Substitutions in a minibinder directed at a cupin type-2 domain-containing protein

The binder covered a patch of β-strands and adjoining loops on its target, a cupin type-2 domain-containing protein, where nonpolar residues lay among acidic and basic side chains. All structures and binding effects described here were computed predictions, and none was measured.

Target sequence: MKVVEMKSSPEKPNPHNVSVRMLYDTEHAQAVHIELKPGEVLKKHITPVDVFFYVLEGIGIVEIGDEQEEVSRDMLIESPAKVPHRLLNPGEGIFRVLVVKVPRQTEQTRLL

Starting minibinder, 94 residues: MLRLILRLTRKFRRLARRFIGKKHEDPELERARRRIITMYRFLMKILDLIDRAAKAGDKANERKIQNDAKDMAEDLIKFARRGRRKAREKARAR

Folding the sequences together gives this model.
């Protein structure tokens, strides 16, 4: 049995300058923990594969294409491949999401 | 950087005033209006965070937040222009 603890996983450098940690990485899926401090942004970008976000903590704003929703703990948000998306933390607390890419991304994410 | 952000914010306010000042009957236009208002409130919040970072002497955080604020202000201008264009197009189609 393999158990991964988020706090023990190293943060990865990323173009958004936010906390990003890879928790699961196989050819079938990648699971990434993302934390946004108050006022932080996961910059608008395109992923080549389907993604979904699951909110672990806090309240944030999710933009998918031209749509925008306020989201909170235990909500799941679908983000289709090749559609621009952005996450924002407008609150005073931490906004945390689990990001799942299906399947594993082999092409580079494009910042917009 | 802060002067540029404030200039962009003033440009946004001028461009967006009529579009965001009244609710729209058209659902698509009203969704666009609410999005712009939400994003504008977010920009005002991060401008306050810039001021707090400056007072704390946290120059790295201040610069990071300034970059995000600039990107947001530029997007708001794009949103305002698009919303005004859509409103004109819908008015002509009536």
């Amino acid at each position: 049995m393999k158990v991964v603890e988020m706090k023990s996983s190293p943060e990865k450098p990323n173009p958004h300058n936010v906390s990003v940690r890879m928790l699961y990485d196989t050819e079938h899926a990648q699971a990434v923990h993302i934390e946004l401090k108050p006022g932080e942004v996961l910059k608008k970008h395109i992923t080549p594969v389907d993604v979904f976000f699951y909110v672990l903590e806090g309240i944030g704003i999710v933009e998918i294409g031209d749509e925008q929703e306020e989201v909170s703990r235990d909500m799941l948000i679908e983000s289709p491949a090749k559609v621009p998306h952005r996450l924002l933390n407008p609150g005073e607390g931490i906004f945390r999401v689990l990001v799942v890419k299906v399947p594993r991304q082999t092409e580079q994410t494009r910042l917009l | 950087m802060l002067r540029l952000i404030l200039r962009l914010t003033r440009k946004f306010r001028r461009l967006a005033r009529r579009f965001i000042g009244k609710k729209h009957e058209d659902p698509e236009l009203e969704r666009a209006r609410r999005r712009i208002i939400t994003m504008y409130r977010f920009l005002m919040k991060i401008l306050d965070l810039i001021d707090r970072a400056a007072k704390a002497g946290d120059k790295a955080n201040e610069r990071k937040i300034q970059n995000d604020a600039k990107d947001m202000a530029e997007d708001l201008i794009k949103f305002a222009r698009r919303g005004r264009r859509k409103a004109r197009e819908k008015a002509r189609a009536r």

Helices 2 and 3 of the binder formed the interface. On helix 2, Phe42 lay against target Gly39, Val41, Leu88, Asn89 and Pro90, while binder Arg35 and Lys45 formed salt bridges with target Glu63 and Glu92, respectively. On helix 3, Lys64 paired with target Glu40, Asp68 and Asp71 with target Lys43, Asp75 with target Arg86, and Arg82 with target Asp66. Every substitution was in the binder. Each mutant was made from, and compared with, the best design up to that point, termed the parent sequence.

1. Phenylalanine 42 to tyrosine, together with isoleucine 46 to histidine, was predicted to be a large loss for binding. Both original helix 2 residues had rested on target Gly39, and the mutant could not be placed reliably on the target. Burying polar groups there may have been costly, but the effects of the two substitutions could not be separated.

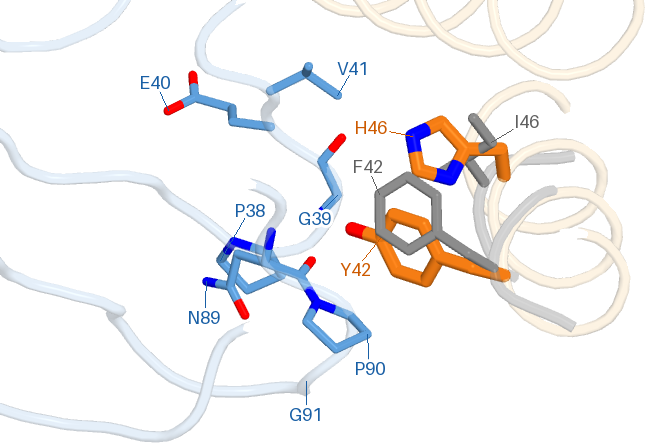
Phenylalanine 42 to tyrosine and isoleucine 46 to histidine, laid onto the parent pose near target Gly39, Val41 and Pro90, with old side chains gray, new ones orange and target residues blue. Throughout, dashed lines are the polar contacts of just the one model drawn; the description keeps to bonds found in a majority of the models.

2. With threonine 38 to histidine and phenylalanine 42 to histidine in place, the binder was predicted to underperform the parent sequence by a wide margin. Binder Thr38 had leaned on target Gln68, and no dependable binding mode emerged for the mutant. A smaller, more polar ring at position 42 plausibly suited target Val41 and Leu88 poorly, although either substitution could have been responsible.

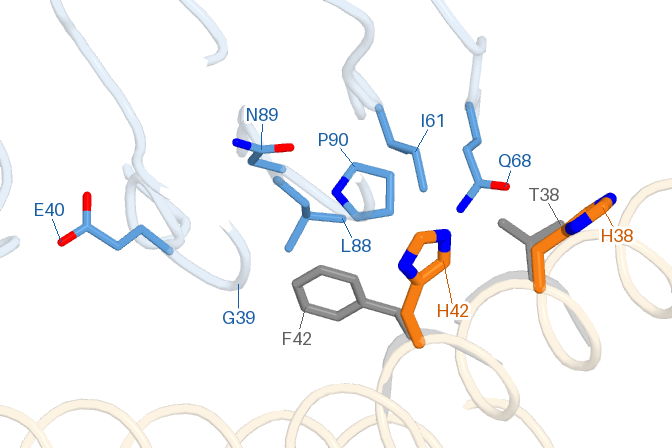
Threonine 38 and phenylalanine 42 each changed to histidine, laid onto the parent pose near target Ile61, Gln68, Leu88 and Pro90.

3. Methionine 39 to leucine plus isoleucine 46 to leucine made a far tighter predicted binder, which became the parent sequence. Binder Met39 had packed against target Leu88, whereas Leu39 only grazed it and target Glu63, Gln68 and Arg86. Binder Leu46 kept the contact with target Gly39. Elsewhere, binder Thr38 reached target Ile61, and binder Lys45 met target Pro38 but lost its hydrogen bond to the backbone of target Pro90. Leucine favors helices and may have seated helix 2 better, but neither substitution was tested alone.

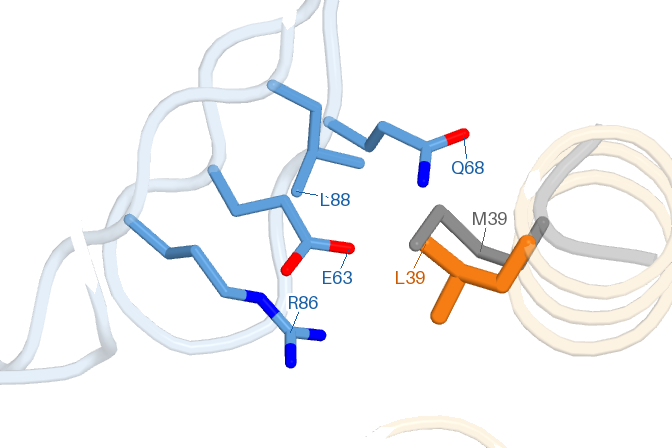
Methionine 39 to leucine, beside target Glu63, Gln68, Arg86 and Leu88.

4. Arginine 35 to tryptophan was computed to be strongly unfavorable for binding the target. In the parent sequence, this helix 2 arginine formed salt bridges with target Glu63 and Asp66 and lay against target Gln68, despite the nearby positive charges of target Lys44 and Arg86. The mutant's position was uncertain, perhaps because a bulky neutral ring could not replace the ion pairs.

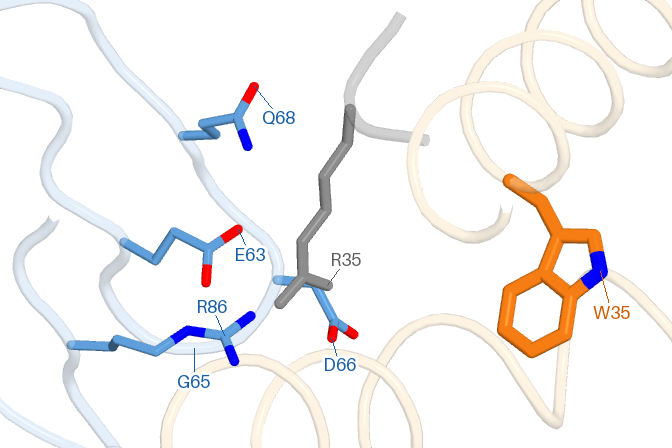
Arginine 35 to tryptophan, superimposed on the parent pose near target Glu63, Asp66, Gln68 and Arg86.

5. When arginine 34 to lysine was introduced into the parent sequence, predicted binding was left essentially unchanged. Either side chain on helix 2 only brushed target Gln68, and the positive charge was conserved, which probably accounted for the tolerance. The substitution was not carried forward.

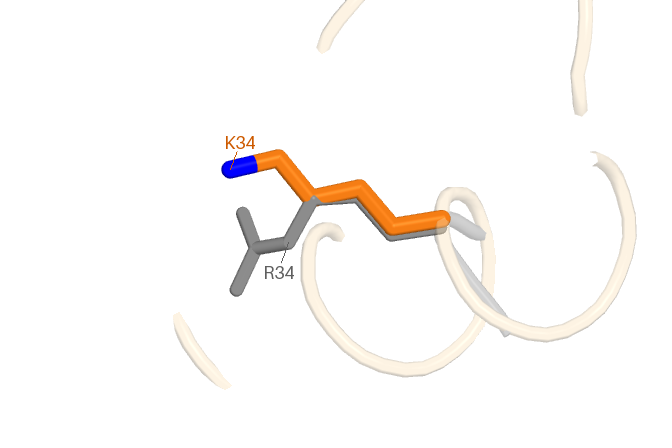
Arginine 34 to lysine, with no target residue near enough to be drawn.

6. Phenylalanine 79 to aspartate was predicted to be a major setback. This helix 3 phenylalanine had only skimmed target Lys44 and Arg86, yet the mutant yielded no reliable complex. Such light contacts did not explain the loss. The ring may instead have supported the binder's own fold.

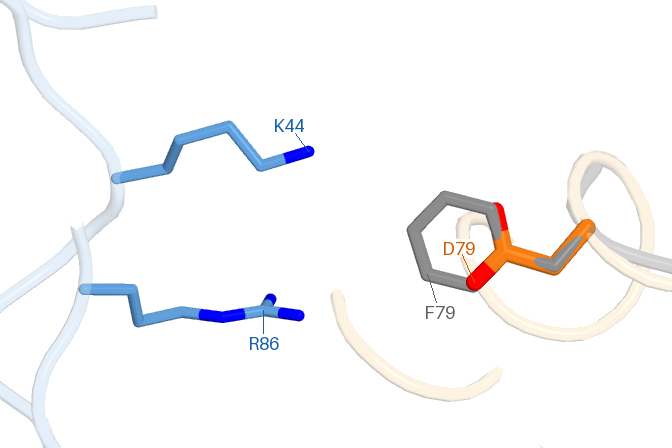
Phenylalanine 79 to aspartate, laid onto the parent pose near target Lys44 and Arg86.

7. Isoleucine 65 to phenylalanine was, by prediction, a gain for binding and was carried forward. On helix 3, Ile65 had made no consistent contact with the target, whereas Phe65 just reached target Pro38 and Gly39. Binder Lys45 replaced Leu46 in packing against target Gly39, and binder Arg35 was no longer near the like charge of target Lys44. The larger ring may have filled space at the edge of the interface.

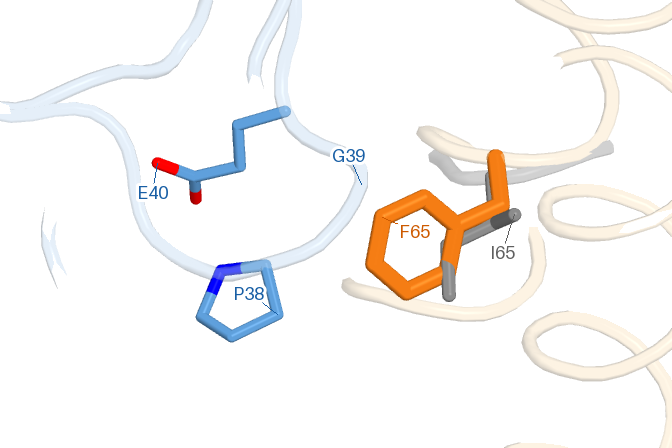
Isoleucine 65 to phenylalanine, beside target Pro38, Gly39 and Glu40.

8. With aspartate 71 to tyrosine in place, the modelled binder underperformed the parent sequence. This helix 3 position gave up its salt bridge to target Lys43. The tyrosine instead lay against target Lys43 and Arg86 and formed hydrogen bonds to Arg86 and the backbone of target Lys44. These additions apparently did not make up for removing a negative charge from beside a basic patch.

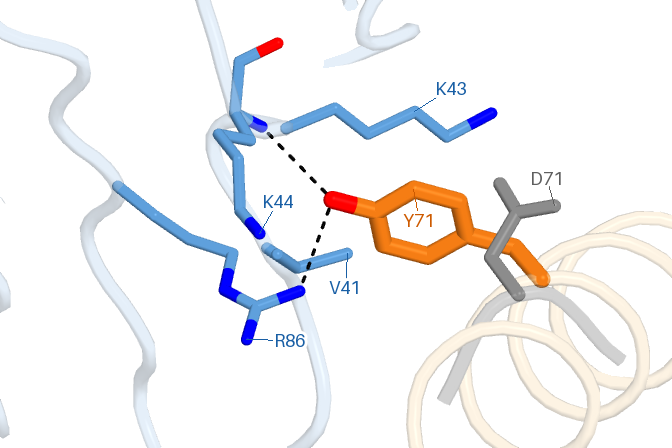
Aspartate 71 to tyrosine, beside target Val41, Lys43, Lys44 and Arg86.

9. Leucine 39 to glutamine plus arginine 82 to lysine made a looser predicted binder than the parent sequence. Binder Gln39 exchanged the leucine's contact with target Glu63 for hydrogen bonds to target Glu63, Gln68 and Arg86. On helix 3, Lys82 preserved the salt bridge to target Asp66. The new hydrogen bonds may not have repaid the cost of stripping water from the amide, though a contribution from the lysine could not be excluded.

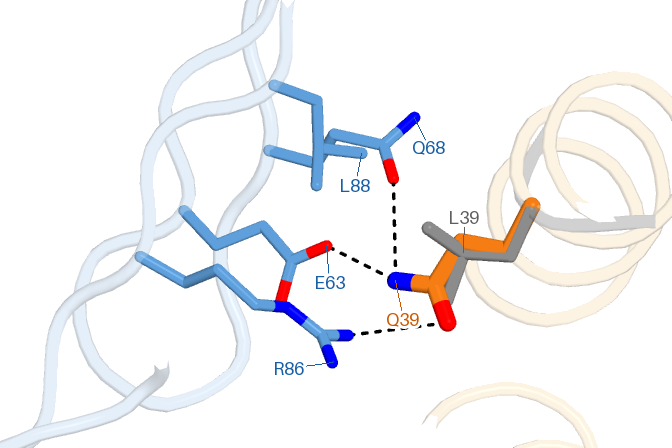
Leucine 39 to glutamine, beside target Glu63, Gln68, Arg86 and Leu88.

10. Leucine 49 to arginine, combined with methionine 72 to alanine, was computed to be highly unfavorable. Leu49 on helix 2 had rested on target Gly39, and Met72 on helix 3 had lightly touched target Arg86 and Leu88. The mutant had no well-defined placement. A charge at a nonpolar contact, a cavity left by alanine, or both could have been the cause.

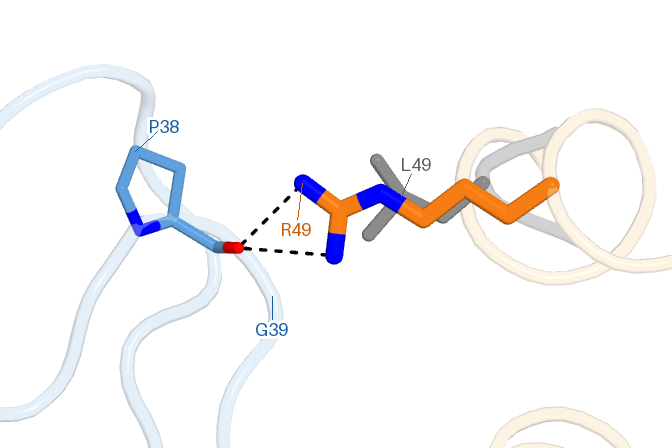
Leucine 49 to arginine, beside target Pro38 and Gly39.

11. When phenylalanine 42 to serine was introduced, predicted binding was greatly weakened. The ring had spanned target Gly39, Val41, Leu88, Asn89 and Pro90, of which serine only grazed Leu88 and Pro90. Binder Lys45 also lost its packing against target Pro90 and its hydrogen bond to the backbone of target Gly91, and binder Lys64 no longer packed against target Glu40. This single substitution suggested that the large nonpolar ring anchored the interface, consistent with mutants 1 and 2.

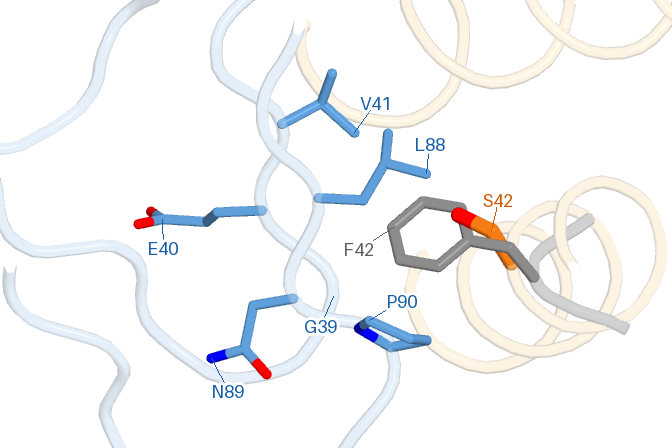
Phenylalanine 42 to serine, beside target Gly39, Val41, Leu88, Asn89 and Pro90.

12. Phenylalanine 65 to leucine was a predicted setback. Leucine kept a faint contact with target Gly39 but fell short of target Pro38. Binder Lys45 lost its packing against both, as did binder Asp68 against target Val41. Binder Leu46 regained target Gly39 and binder Arg52 paired with target Glu92, apparently without compensating. Like the original isoleucine, leucine may have been too small for this site.

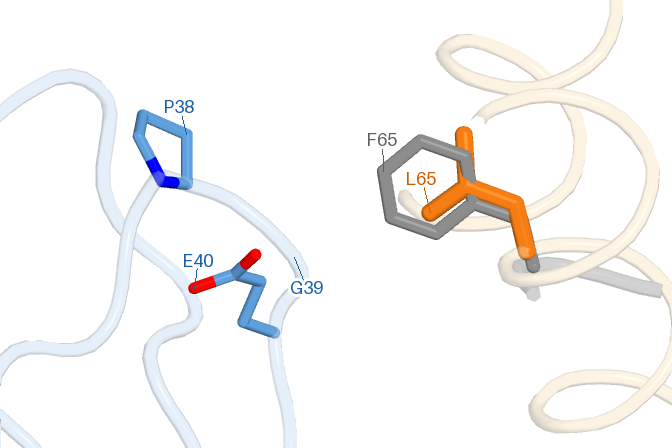
Phenylalanine 65 to leucine, beside target Pro38, Gly39 and Glu40.

13. Phenylalanine 65 to asparagine amounted to a large loss for modelled binding. Asparagine made no persistent contact with the target, and salt bridges disappeared between binder Asp68 and target Lys43 and between binder Asp75 and target Lys44. Binder Arg35 again approached the like charge of target Lys44. A small polar residue here may have unsettled the seating of helix 3.

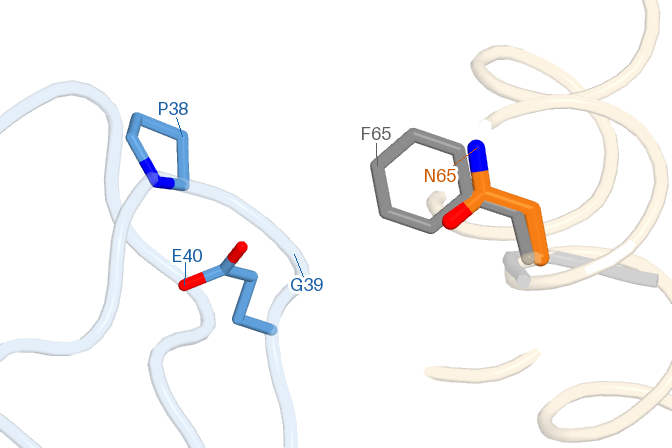
Phenylalanine 65 to asparagine, beside target Pro38, Gly39 and Glu40.

14. With arginine 35 to threonine and leucine 46 to asparagine in place, the binder was predicted to fall far behind the parent sequence. Binder Arg35 had paired with target Glu63 and Asp66, while binder Leu46 had brushed target Gly39. No trustworthy arrangement was found for the mutant. Loss of the arginine's charge would fit mutant 4, but a polar residue at position 46 may also have contributed.

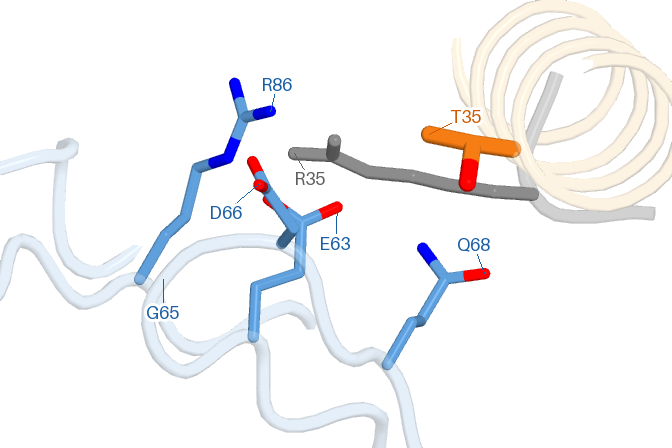
Arginine 35 to threonine, beside target Glu63, Asp66, Gln68 and Arg86.

15. Aspartate 75 to proline made a far looser predicted binder. The aspartate had formed salt bridges with target Lys44 and Arg86, whereas proline made no lasting contact. Binder Asp68 also lost its hold on target Val41 and Lys43. Proline lacks the backbone amide hydrogen that a helix uses, so it probably distorted helix 3 as well as removing the charge.

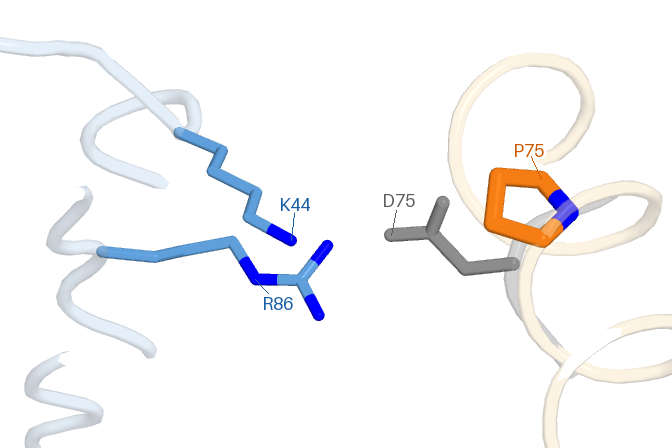
Aspartate 75 to proline, beside target Lys44 and Arg86.

16. Aspartate 68 to asparagine was computed to be favorable and entered the parent sequence. This helix 3 residue stayed against target Val41 but traded its salt bridge with target Lys43 for a hydrogen bond to the backbone of target Gly39. Binder Leu46 and Phe65 now packed against that glycine, while binder Lys45 withdrew from it and from target Pro38. Unlike a carboxylate, an amide can donate a hydrogen bond to a backbone carbonyl, which may have drawn the nonpolar residues closer.

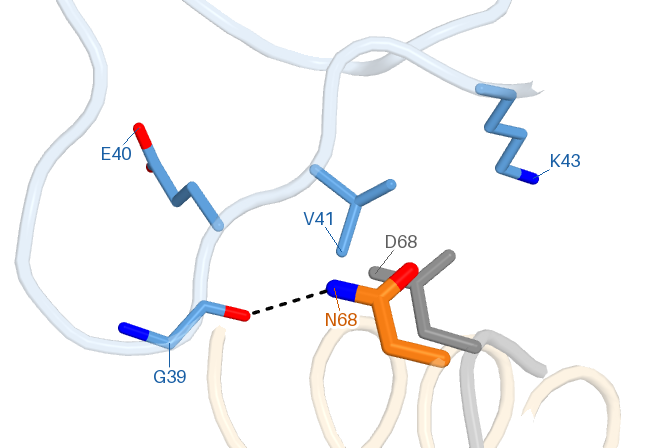
Aspartate 68 to asparagine, beside target Gly39, Glu40, Val41 and Lys43.

17. When lysine 64 to asparagine was introduced, predicted binding stayed about the same, and the parent sequence was retained. The helix 3 lysine had lain against target Asn17 and Glu40, with a hydrogen bond to the backbone of the former and a salt bridge to the latter. Asparagine only skimmed these residues and target His16. Binder Met72 gained packing against target Arg86, and binder Lys78 neared the like charge of target Lys44. The lysine's contacts may have been worth little, or their loss may have been offset.

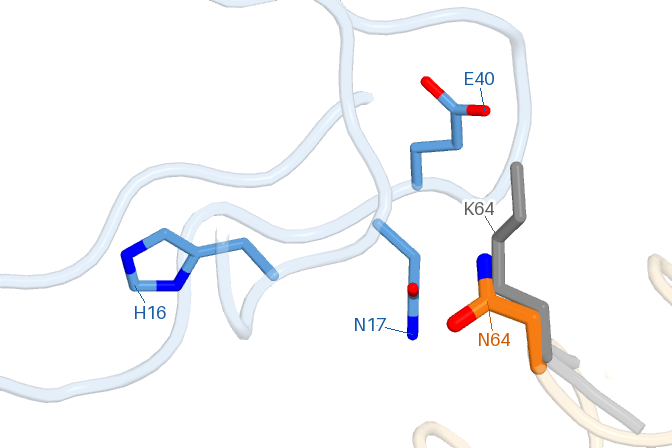
Lysine 64 to asparagine, beside target His16, Asn17 and Glu40.

18. Leucine 39 to arginine was predicted to be a setback. In place of the leucine's light contacts, binder Arg39 formed a salt bridge with target Glu63 and a hydrogen bond to target Gln68, but sat near the positive charge of target Arg86. Although binder Met72 gained contact with target Leu88, binder Arg35 lost its salt bridges to target Glu63 and Asp66. The two arginines appeared to compete for the same acidic site.

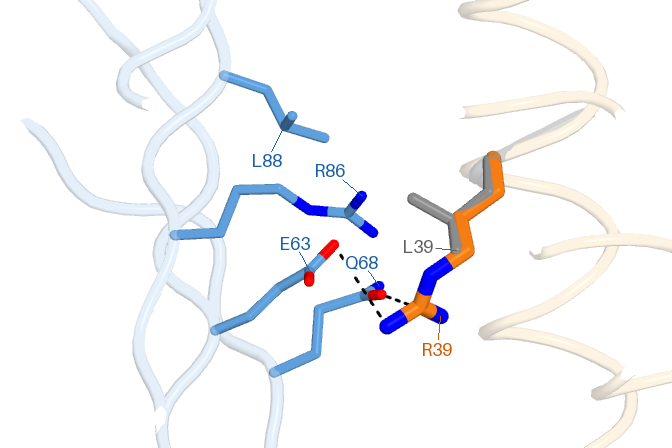
Leucine 39 to arginine, beside target Glu63, Gln68, Arg86 and Leu88.

The best design of the series was mutant 16, which ranked far above the start and had a confidently predicted interface. It carried methionine 39 to leucine, isoleucine 46 to leucine, isoleucine 65 to phenylalanine and aspartate 68 to asparagine.

Final sequence: MLRLILRLTRKFRRLARRFIGKKHEDPELERARRRIITLYRFLMKLLDLIDRAAKAGDKANERKFQNNAKDMAEDLIKFARRGRRKAREKARAR

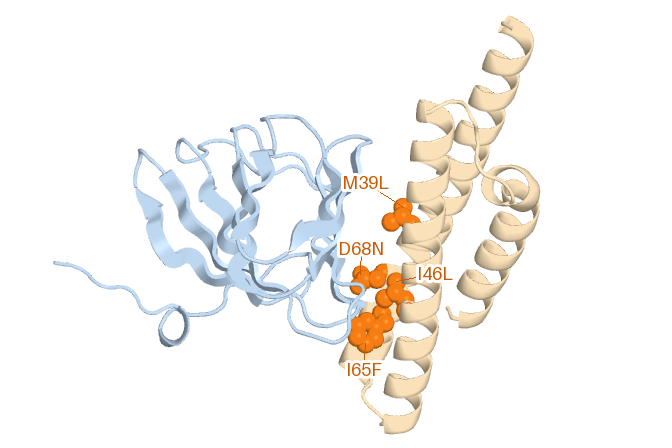
The whole final complex, with the target pale blue, the binder pale orange and the side chains that differ from the start shown as orange spheres.

Overall, the predictions favored a nonpolar center built on binder Phe42, covering target Gly39, Val41, Leu88 and Pro90. Around target Gly39 they favored a binder with leucine at 46, a large aromatic ring at 65 and a neutral amide at 68. Leucine was also preferred at binder position 39, although its advantage over methionine was seen only together with Leu46. Beside this center, the favored designs matched the target's charges, with binder Arg35 facing target Glu63 and Asp66, and binder Asp71 and Asp75 near the basic patch of target Lys43, Lys44 and Arg86. Binder positions 34 and 64 tolerated the substitutions tried.

The predictions disfavored smaller or more polar residues at binder positions 42 and 65, replacement of Arg35, a competing arginine at 39, proline at 75 and aspartate at 79. Mutants that added hydrogen bonds from position 39 or 71 also ranked lower, so the predictions favored keeping the nonpolar packing and charge pattern over adding polar contacts at those sites.